Substitutions in a minibinder against a Pseudarcicella hirudinis protein

The starting design is a 64-residue minibinder that lies with its third, fourth and fifth strands against a transglutaminase-like domain-containing protein from Pseudarcicella hirudinis. All structures and binding outcomes here are computational estimates, and none has been measured.

Target sequence: MKHYFQKPKASDLIEMPSFDKLRTFSRICGVIPKAASQAEKLSEQFKGKPLRTTLFSVYKFCRENINYREDAQGIEQIRLPSQTWYDRKRGVDCEDFAIFCSAILINLKIPHRVCMVDYGNGWQHVLILIPSKNCNYILDPVNPGFNKLKAYKRIKYQSF

Starting design: MAEITEKEFEKILAAYDEVELTVNGKKRRFPASSVRYVEGLDGSVTIDVYYDGKTYEAEYRFVN

Structure prediction before any mutation:
Amino acid sequence: MKHYFQKPKASDLIEMPSFDKLRTFSRICGVIPKAASQAEKLSEQFKGKPLRTTLFSVYKFCRENINYREDAQGIEQIRLPSQTWYDRKRGVDCEDFAIFCSAILINLKIPHRVCMVDYGNGWQHVLILIPSKNCNYILDPVNPGFNKLKAYKRIKYQSF
Amino acid sequence: MAEITEKEFEKILAAYDEVELTVNGKKRRFPASSVRYVEGLDGSVTIDVYYDGKTYEAEYRFVN
């Protein structure tokens, strides 16, 4: 049995009304320091690799172990990593993947941006952008392709 | 250095079909439609170029 996380606490799931996307995004970013403290054990398996290989390994881990499911209408659910892992078969939304991945990257000391993305019809998605010398890498386990970014209108972000 | 607002950025891009930006140390012309305004929660701004499914940070300076 894989013991990456303790049983989730009540505080590891935050529910919010879904009408203020920027307020929700600010809350998502606000839980990431605590989220990082939960991911230390899991993050060890990704150490010692070049950046692109590391990002692919994290992407693949999420794709293989955690199902995607949109939040219920009208309610945002924000999961810290212990809660995401507990709910992984039932499925989690894009912000939960972003928190999970950001927590790992912080433990790996990899600078990154957690991004909220507007594809043209409002703020619709959360993903991770990792600055690099040639181009920015994208870590978005909801996307079936690694390192993919759909055409977007605008991005709002916080750096970690 | 003062950060450009999104409205100022949109106004500049609307005035041109192409813009010249520095990406990875090289000046290159880009369609205005490929240029993106990116803003941090702290109010910082980057200008990115979206090309071929990828994004690149561009060096720029706007003068009011």

The binder's E39 and L41 form backbone hydrogen bonds with the target's Y157. The binder's R36 and Y50 meet the target's loop from L149 to Y152, while N24, T55 and Y56 meet its loop around C135. Substitutions are always in the binder, and each mutant is made from and compared with the running best, initially this design.

1. For binding to the target, is L41->D an upgrade or a downgrade? Prediction: a downgrade. The loop residue L41 rests against the target's F25, C29, K156 and Q158, whereas the mutant has no reliable placement. A short, charged aspartate probably suits this partly hydrophobic patch poorly.

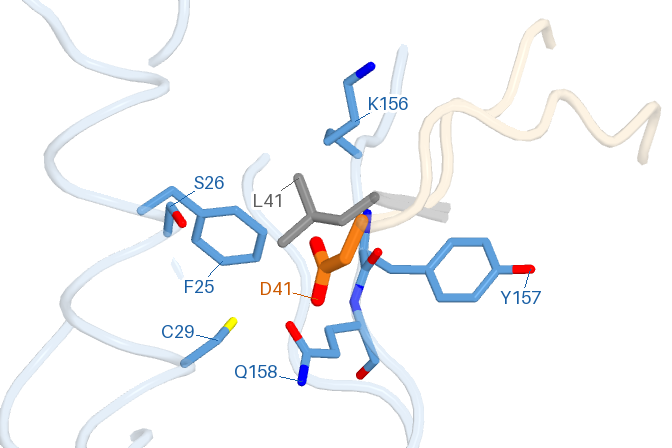
L41->D overlaid on the earlier pose near target F25, C29 and K156, with the old side chain gray, the new one orange and target residues blue. The close-ups each come from a single predicted structure, whose polar contacts are dashed; some don't hold up in repeat predictions, and the text doesn't count them.

2. Does N24->D + L41->D + Y50->P weaken or strengthen association with the target? Prediction: it weakens it. N24 hydrogen-bonds to the target's N134 backbone, and Y50 to that of L149 and A151. The mutant's position is uncertain. Proline could disrupt the fourth strand, though L41->D is already unfavorable alone.

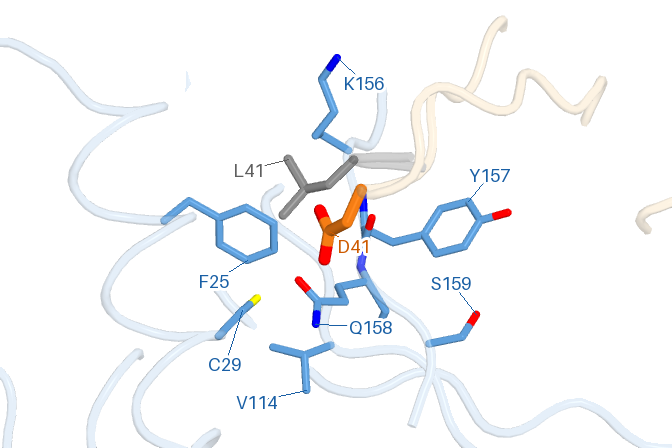
L41->D overlaid on the earlier pose near target F25, C29 and Y157.

3. Is binding enhanced by N24->D + E39->R + Y50->H? Prediction: no, diminished. E39 forms a salt bridge with the target's K156, which arginine would be expected to repel. With no dependable model of the complex, the changes at both target loops remain equally possible causes.

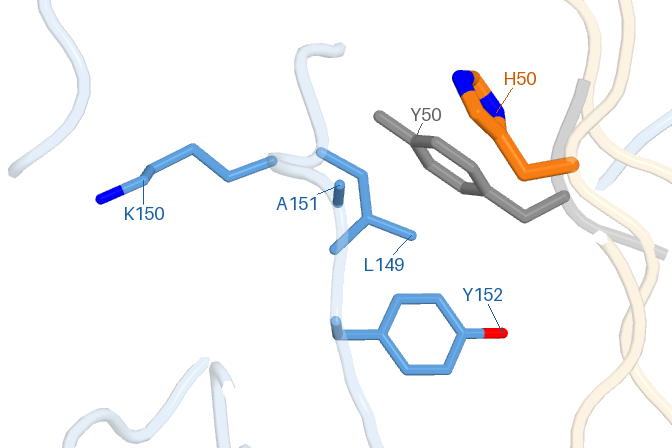
Y50->H overlaid on the earlier pose beside target L149 to Y152.

4. Is E39->F an upgrade or a downgrade for binding? Prediction: a downgrade. Phenylalanine cannot replace the third strand's salt bridge to the target's K156, and no convincing bound arrangement emerges. This single substitution suggests that the negative charge is useful.

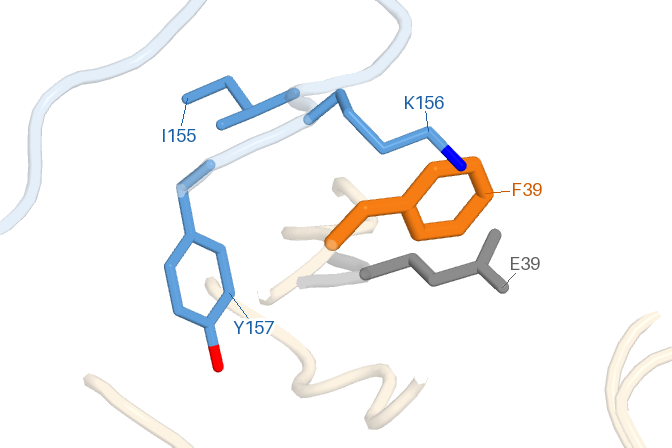
E39->F overlaid on the earlier pose beside target I155, K156 and Y157.

5. Does R36->K + E39->D + T55->S weaken or strengthen the association? Prediction: it strengthens it greatly. K36 preserves arginine's hydrogen bond to the target's Y152 backbone. D39 keeps the salt bridge and backbone pairing, and now nestles against the target's K156. S55 gives up contact with the target's L149 but adds a side-chain hydrogen bond to N136. Shorter side chains of similar chemistry may fit more snugly, though their contributions cannot be separated. All three enter the running best.

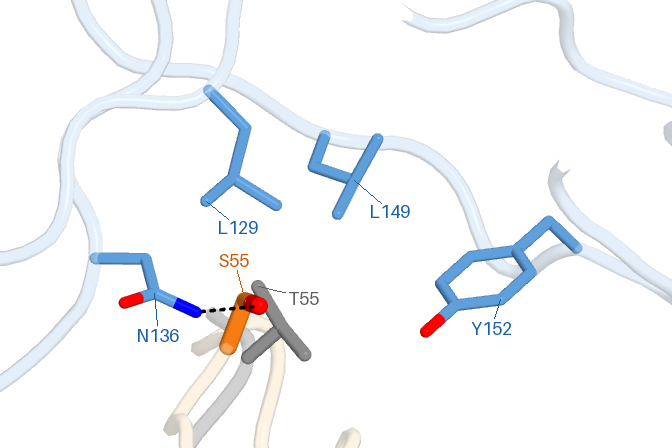
T55->S beside target L129, N136, L149 and Y152.

6. Is binding enhanced by G40->E + S44->Y? Prediction: no, sharply diminished. G40 only grazes the target's K156 and Y157, while S44 hydrogen-bonds to Y157. The mutant cannot be placed with confidence, perhaps because larger side chains crowd the paired strands.

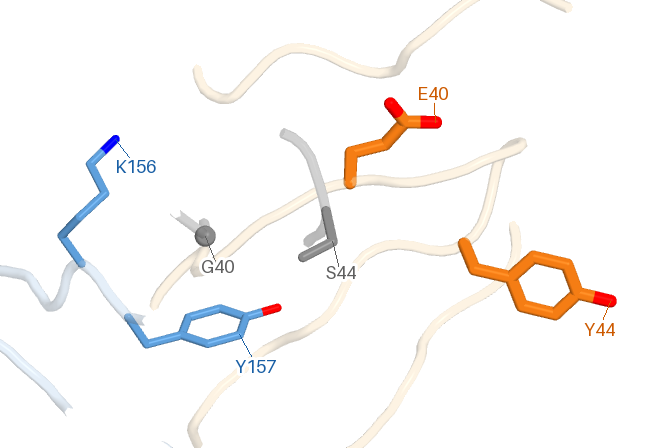
S44->Y and G40->E overlaid on the earlier pose near target K156 and Y157.

7. Does V45->T + D48->T upgrade or downgrade binding? Prediction: a large downgrade. In the running best's fourth strand, V45 hardly meets the target, but D48 forms a salt bridge with its R113. Losing that charge is a plausible cause, although the mutant's contacts are uncertain and V45->T could affect the fold.

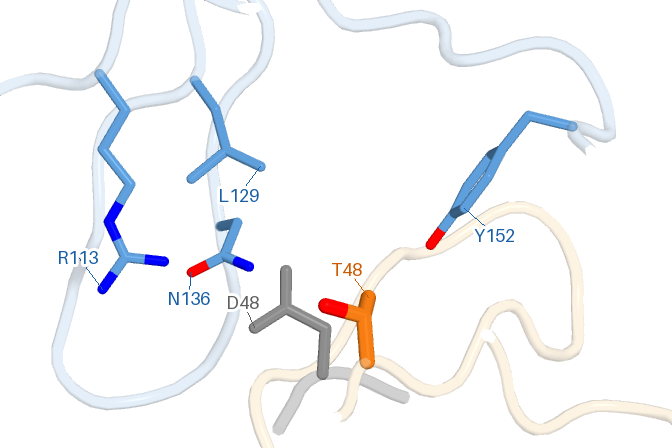
D48->T beside target R113, L129, N136 and Y152.

8. Does N24->T + L41->E weaken or strengthen the association? Prediction: it weakens it substantially. N24 hydrogen-bonds to the target's backbone at K133 and N134, and L41 again gives way to an acid beside the target's F25 and C29. No trustworthy pose results. This echoes L41->D, but threonine may share responsibility.

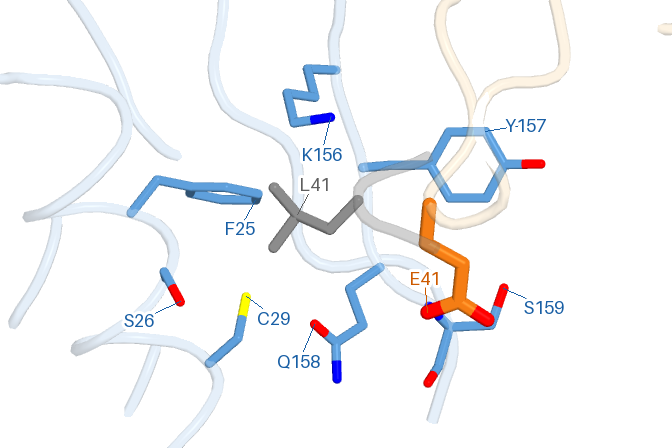
L41->E beside target F25, C29, K156 and Y157.

9. Is binding enhanced by K36->L + Y56->N + E57->I? Prediction: no, greatly diminished. Leucine cannot supply K36's hydrogen bond to the target's Y152, asparagine offers less surface to its C135, and isoleucine cannot form E57's salt bridge with its R113. Any of these could matter, as the mutant's placement is unresolved.

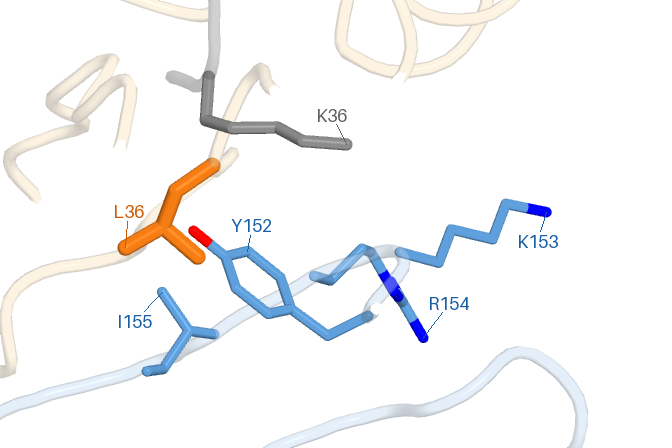
K36->L beside target Y152 to I155.

10. For binding, is L41->A + S55->E an upgrade or a downgrade? Prediction: a major downgrade. Alanine has little of leucine's reach toward the target's F25 and C29, and glutamate puts length and charge where serine bonds to the target's N136. Both are plausible costs, but there is no reliable complex to check.

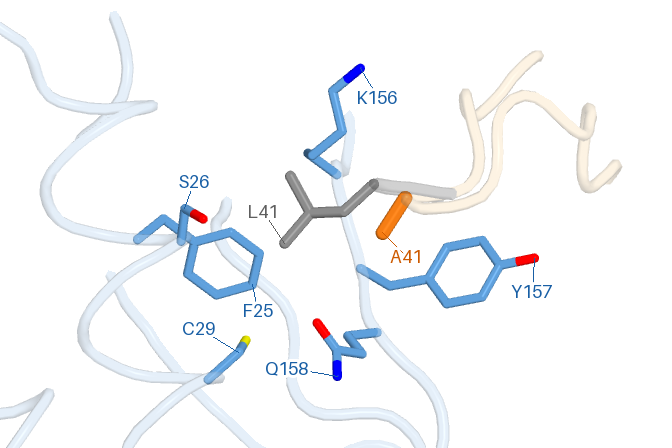
L41->A overlaid on the earlier pose near target F25, C29 and K156.

11. Does V23->L + V45->N + Y50->I weaken or strengthen the association? Prediction: it weakens it considerably. The valines have little contact with the target, whereas Y50 lies along its L149 to Y152 loop. The mutant's pose is doubtful. Losing the ring and hydroxyl may hurt, as may disturbing the binder's own packing.

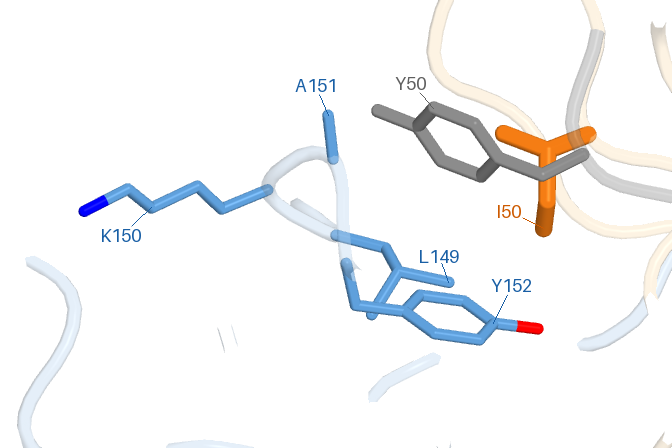
Y50->I beside target L149 to Y152.

12. Is binding enhanced by R28->K + E57->S? Prediction: yes, enhanced. Position 28, in the second strand, makes no lasting target contact either way. S57 trades the salt bridge to the target's R113 for hydrogen bonds to R113 and N136, perhaps fitting better between them. Elsewhere, the binder's V23 and K54 gain contact with the target's N134 and C135 respectively, and N24 pairs backbones with K133. N24 loses its bond to N134, and the binder's T46 lets go of R113. Neither substitution is tested alone, and both are carried forward.

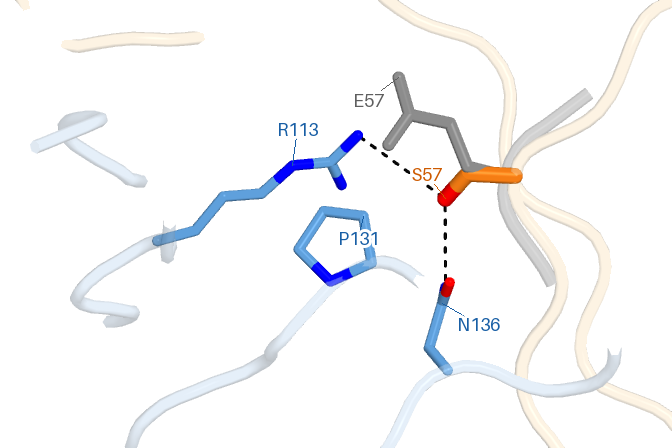
E57->S beside target R113, P131 and N136.

13. Is D39->K an upgrade or a downgrade for binding? Prediction: a steep downgrade. Lysine replaces the acid paired with the target's K156, and the binder finds no convincing position. Charge repulsion is the likely reason, consistent with the mutant carrying arginine here.

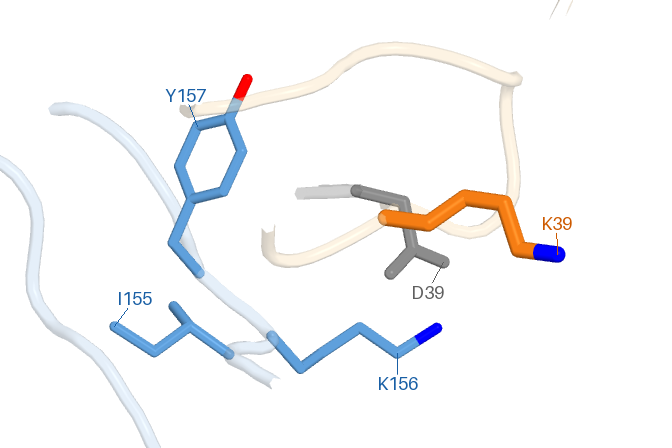
D39->K overlaid on the earlier pose beside target I155, K156 and Y157.

14. Does F62->L weaken or strengthen the association? Prediction: it strengthens it. Neither side chain at this sixth-strand position consistently touches the target, so the contacts do not explain the gain. L62 joins the running best.

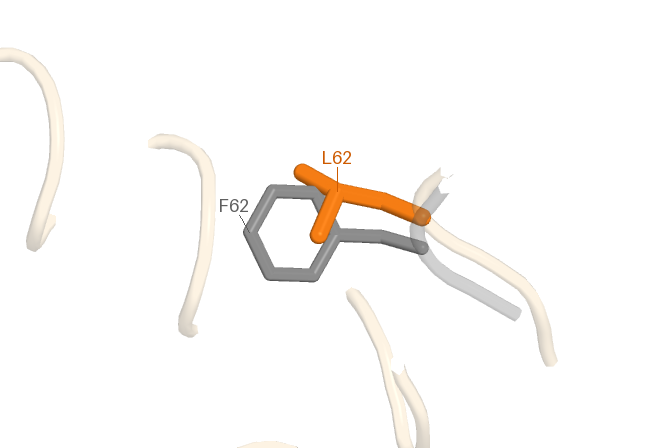
F62->L, with no target residue near enough to draw.

15. Is binding enhanced by N24->S + Y50->H + S57->D? Prediction: no, strongly diminished. S24 hydrogen-bonds to the target's K133 backbone but loses asparagine's close fit against K133 and N134. H50 keeps its bond to the target's L149 but loses A151. D57 forms a salt bridge with the target's R113 and still bonds to N136. The binder's V23 also leaves N134, and K36 loses its bond to Y152. The new salt bridge apparently cannot offset a looser hold on both loops.

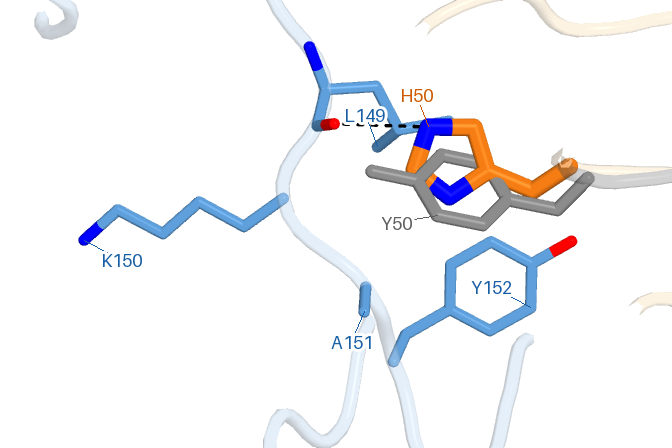
Y50->H beside target L149 to Y152.

16. Does K36->I + T46->Y + Y50->K upgrade or downgrade binding? Prediction: a large downgrade. K36 and Y50 both hydrogen-bond to the target's loop ending at Y152, and T46 sits against its Y157. Replacing both loop partners while adding bulk at 46 may spoil the fit, though the mutant's own contacts cannot be trusted.

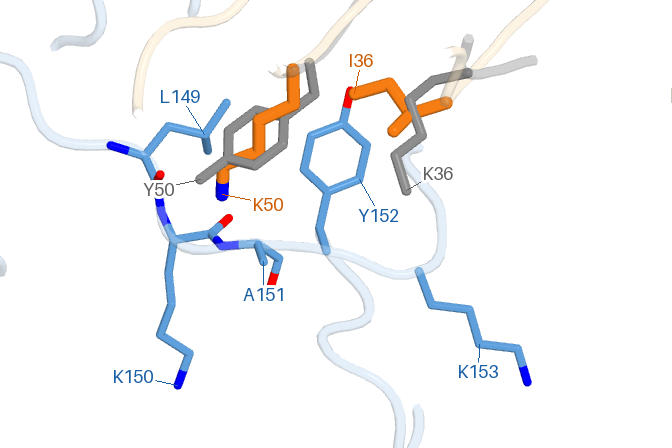
Y50->K and K36->I overlaid on the earlier pose near target L149 to K153.

17. Does T46->Q + Y50->F weaken or strengthen the association? Prediction: it weakens it. F50 still lies along the target's L149 to Y152 but, lacking a hydroxyl, loses the hydrogen bonds to that backbone. Q46 merely brushes the target's R113 and Y157, where threonine sat firmly against Y157. Either loss could outweigh a new backbone bond between the binder's D39 and the target's I155.

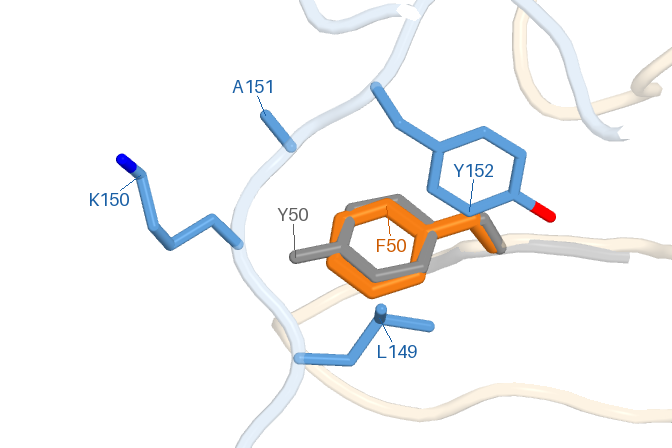
Y50->F beside target L149 to Y152.

18. Is binding enhanced by L41->M + S55->G + S57->D? Prediction: no, much diminished. Methionine stays hydrophobic but changes the shape offered to the target's F25 and C29. Glycine removes the hydroxyl that bonds to the target's N136 and may loosen the fifth strand, while aspartate adds charge nearby. The pose is too uncertain to single out a cause.

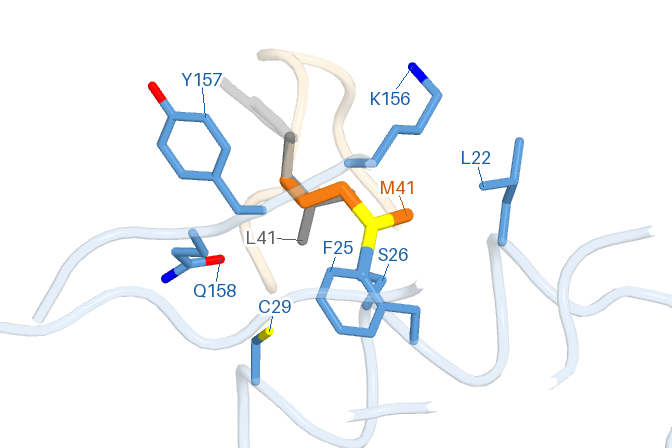
L41->M beside target F25, C29, K156 and Y157.

19. For binding, is S55->L an upgrade or a downgrade? Prediction: a large downgrade. Leucine reaches the target's L129, L149 and Y152 and keeps backbone bonding to N136, but serine's side-chain hydrogen bond disappears. The binder's T46 also loses contact with the target's Y157, and Y50 with K150. The extra bulk may push neighboring contacts apart.

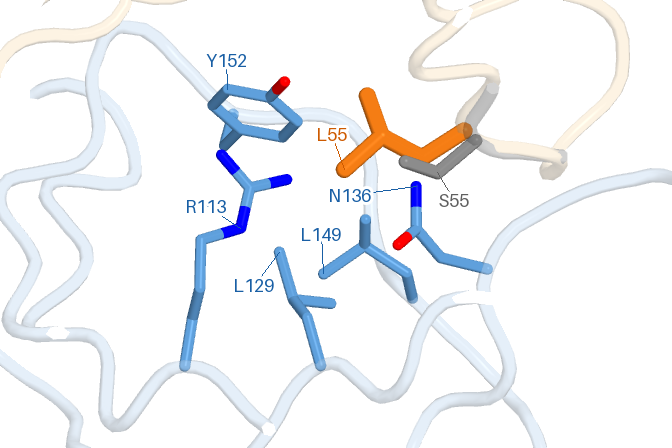
S55->L beside target L129, N136, L149 and Y152.

The overall best is mutant 14, carrying R28->K + R36->K + E39->D + T55->S + E57->S + F62->L. It is predicted to bind far better than the starting design, with a confidently modelled interface.

Final design: MAEITEKEFEKILAAYDEVELTVNGKKKRFPASSVKYVDGLDGSVTIDVYYDGKSYSAEYRLVN

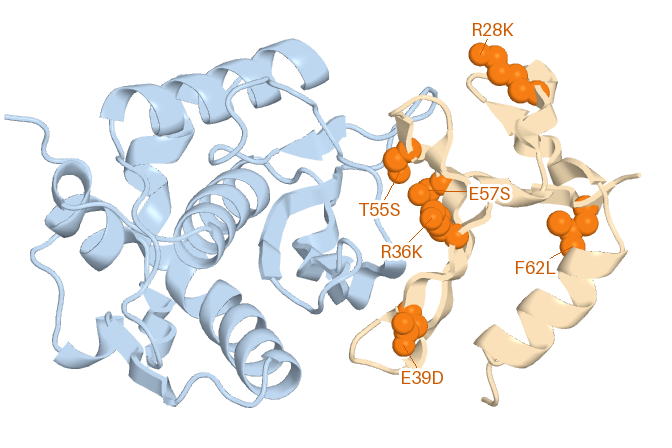
The whole final complex, with the target pale blue, the binder pale orange and side chains that differ from the start as orange spheres.

The predictions favor a binder that pairs its backbone with the target's Y157 and N136. Single substitutions give the clearest guidance: an acid at binder position 39 facing the target's K156, leucine at 41 against its F25 and C29, and a small hydroxyl-bearing residue at 55 beside its N136. Leucine is also favored at 62, for reasons the contacts leave open.

Combined substitutions suggest, less firmly, keeping tyrosine at 50 and lysine at 36 for the target's L149 to Y152 loop, asparagine at 24 for its K133 and N134, and aspartate at 48 and serine at 57 for its R113. In the final model, the binder's V38, S44 and T46 meet the target's Y157, while K54 and Y56 meet its C135.

The predictions argue against a positive or aromatic residue at 39, an acid at 41 and hydrophobic bulk at 55. An added salt bridge or hydrophobic contact seems to be worth little when neighboring contacts are lost with it.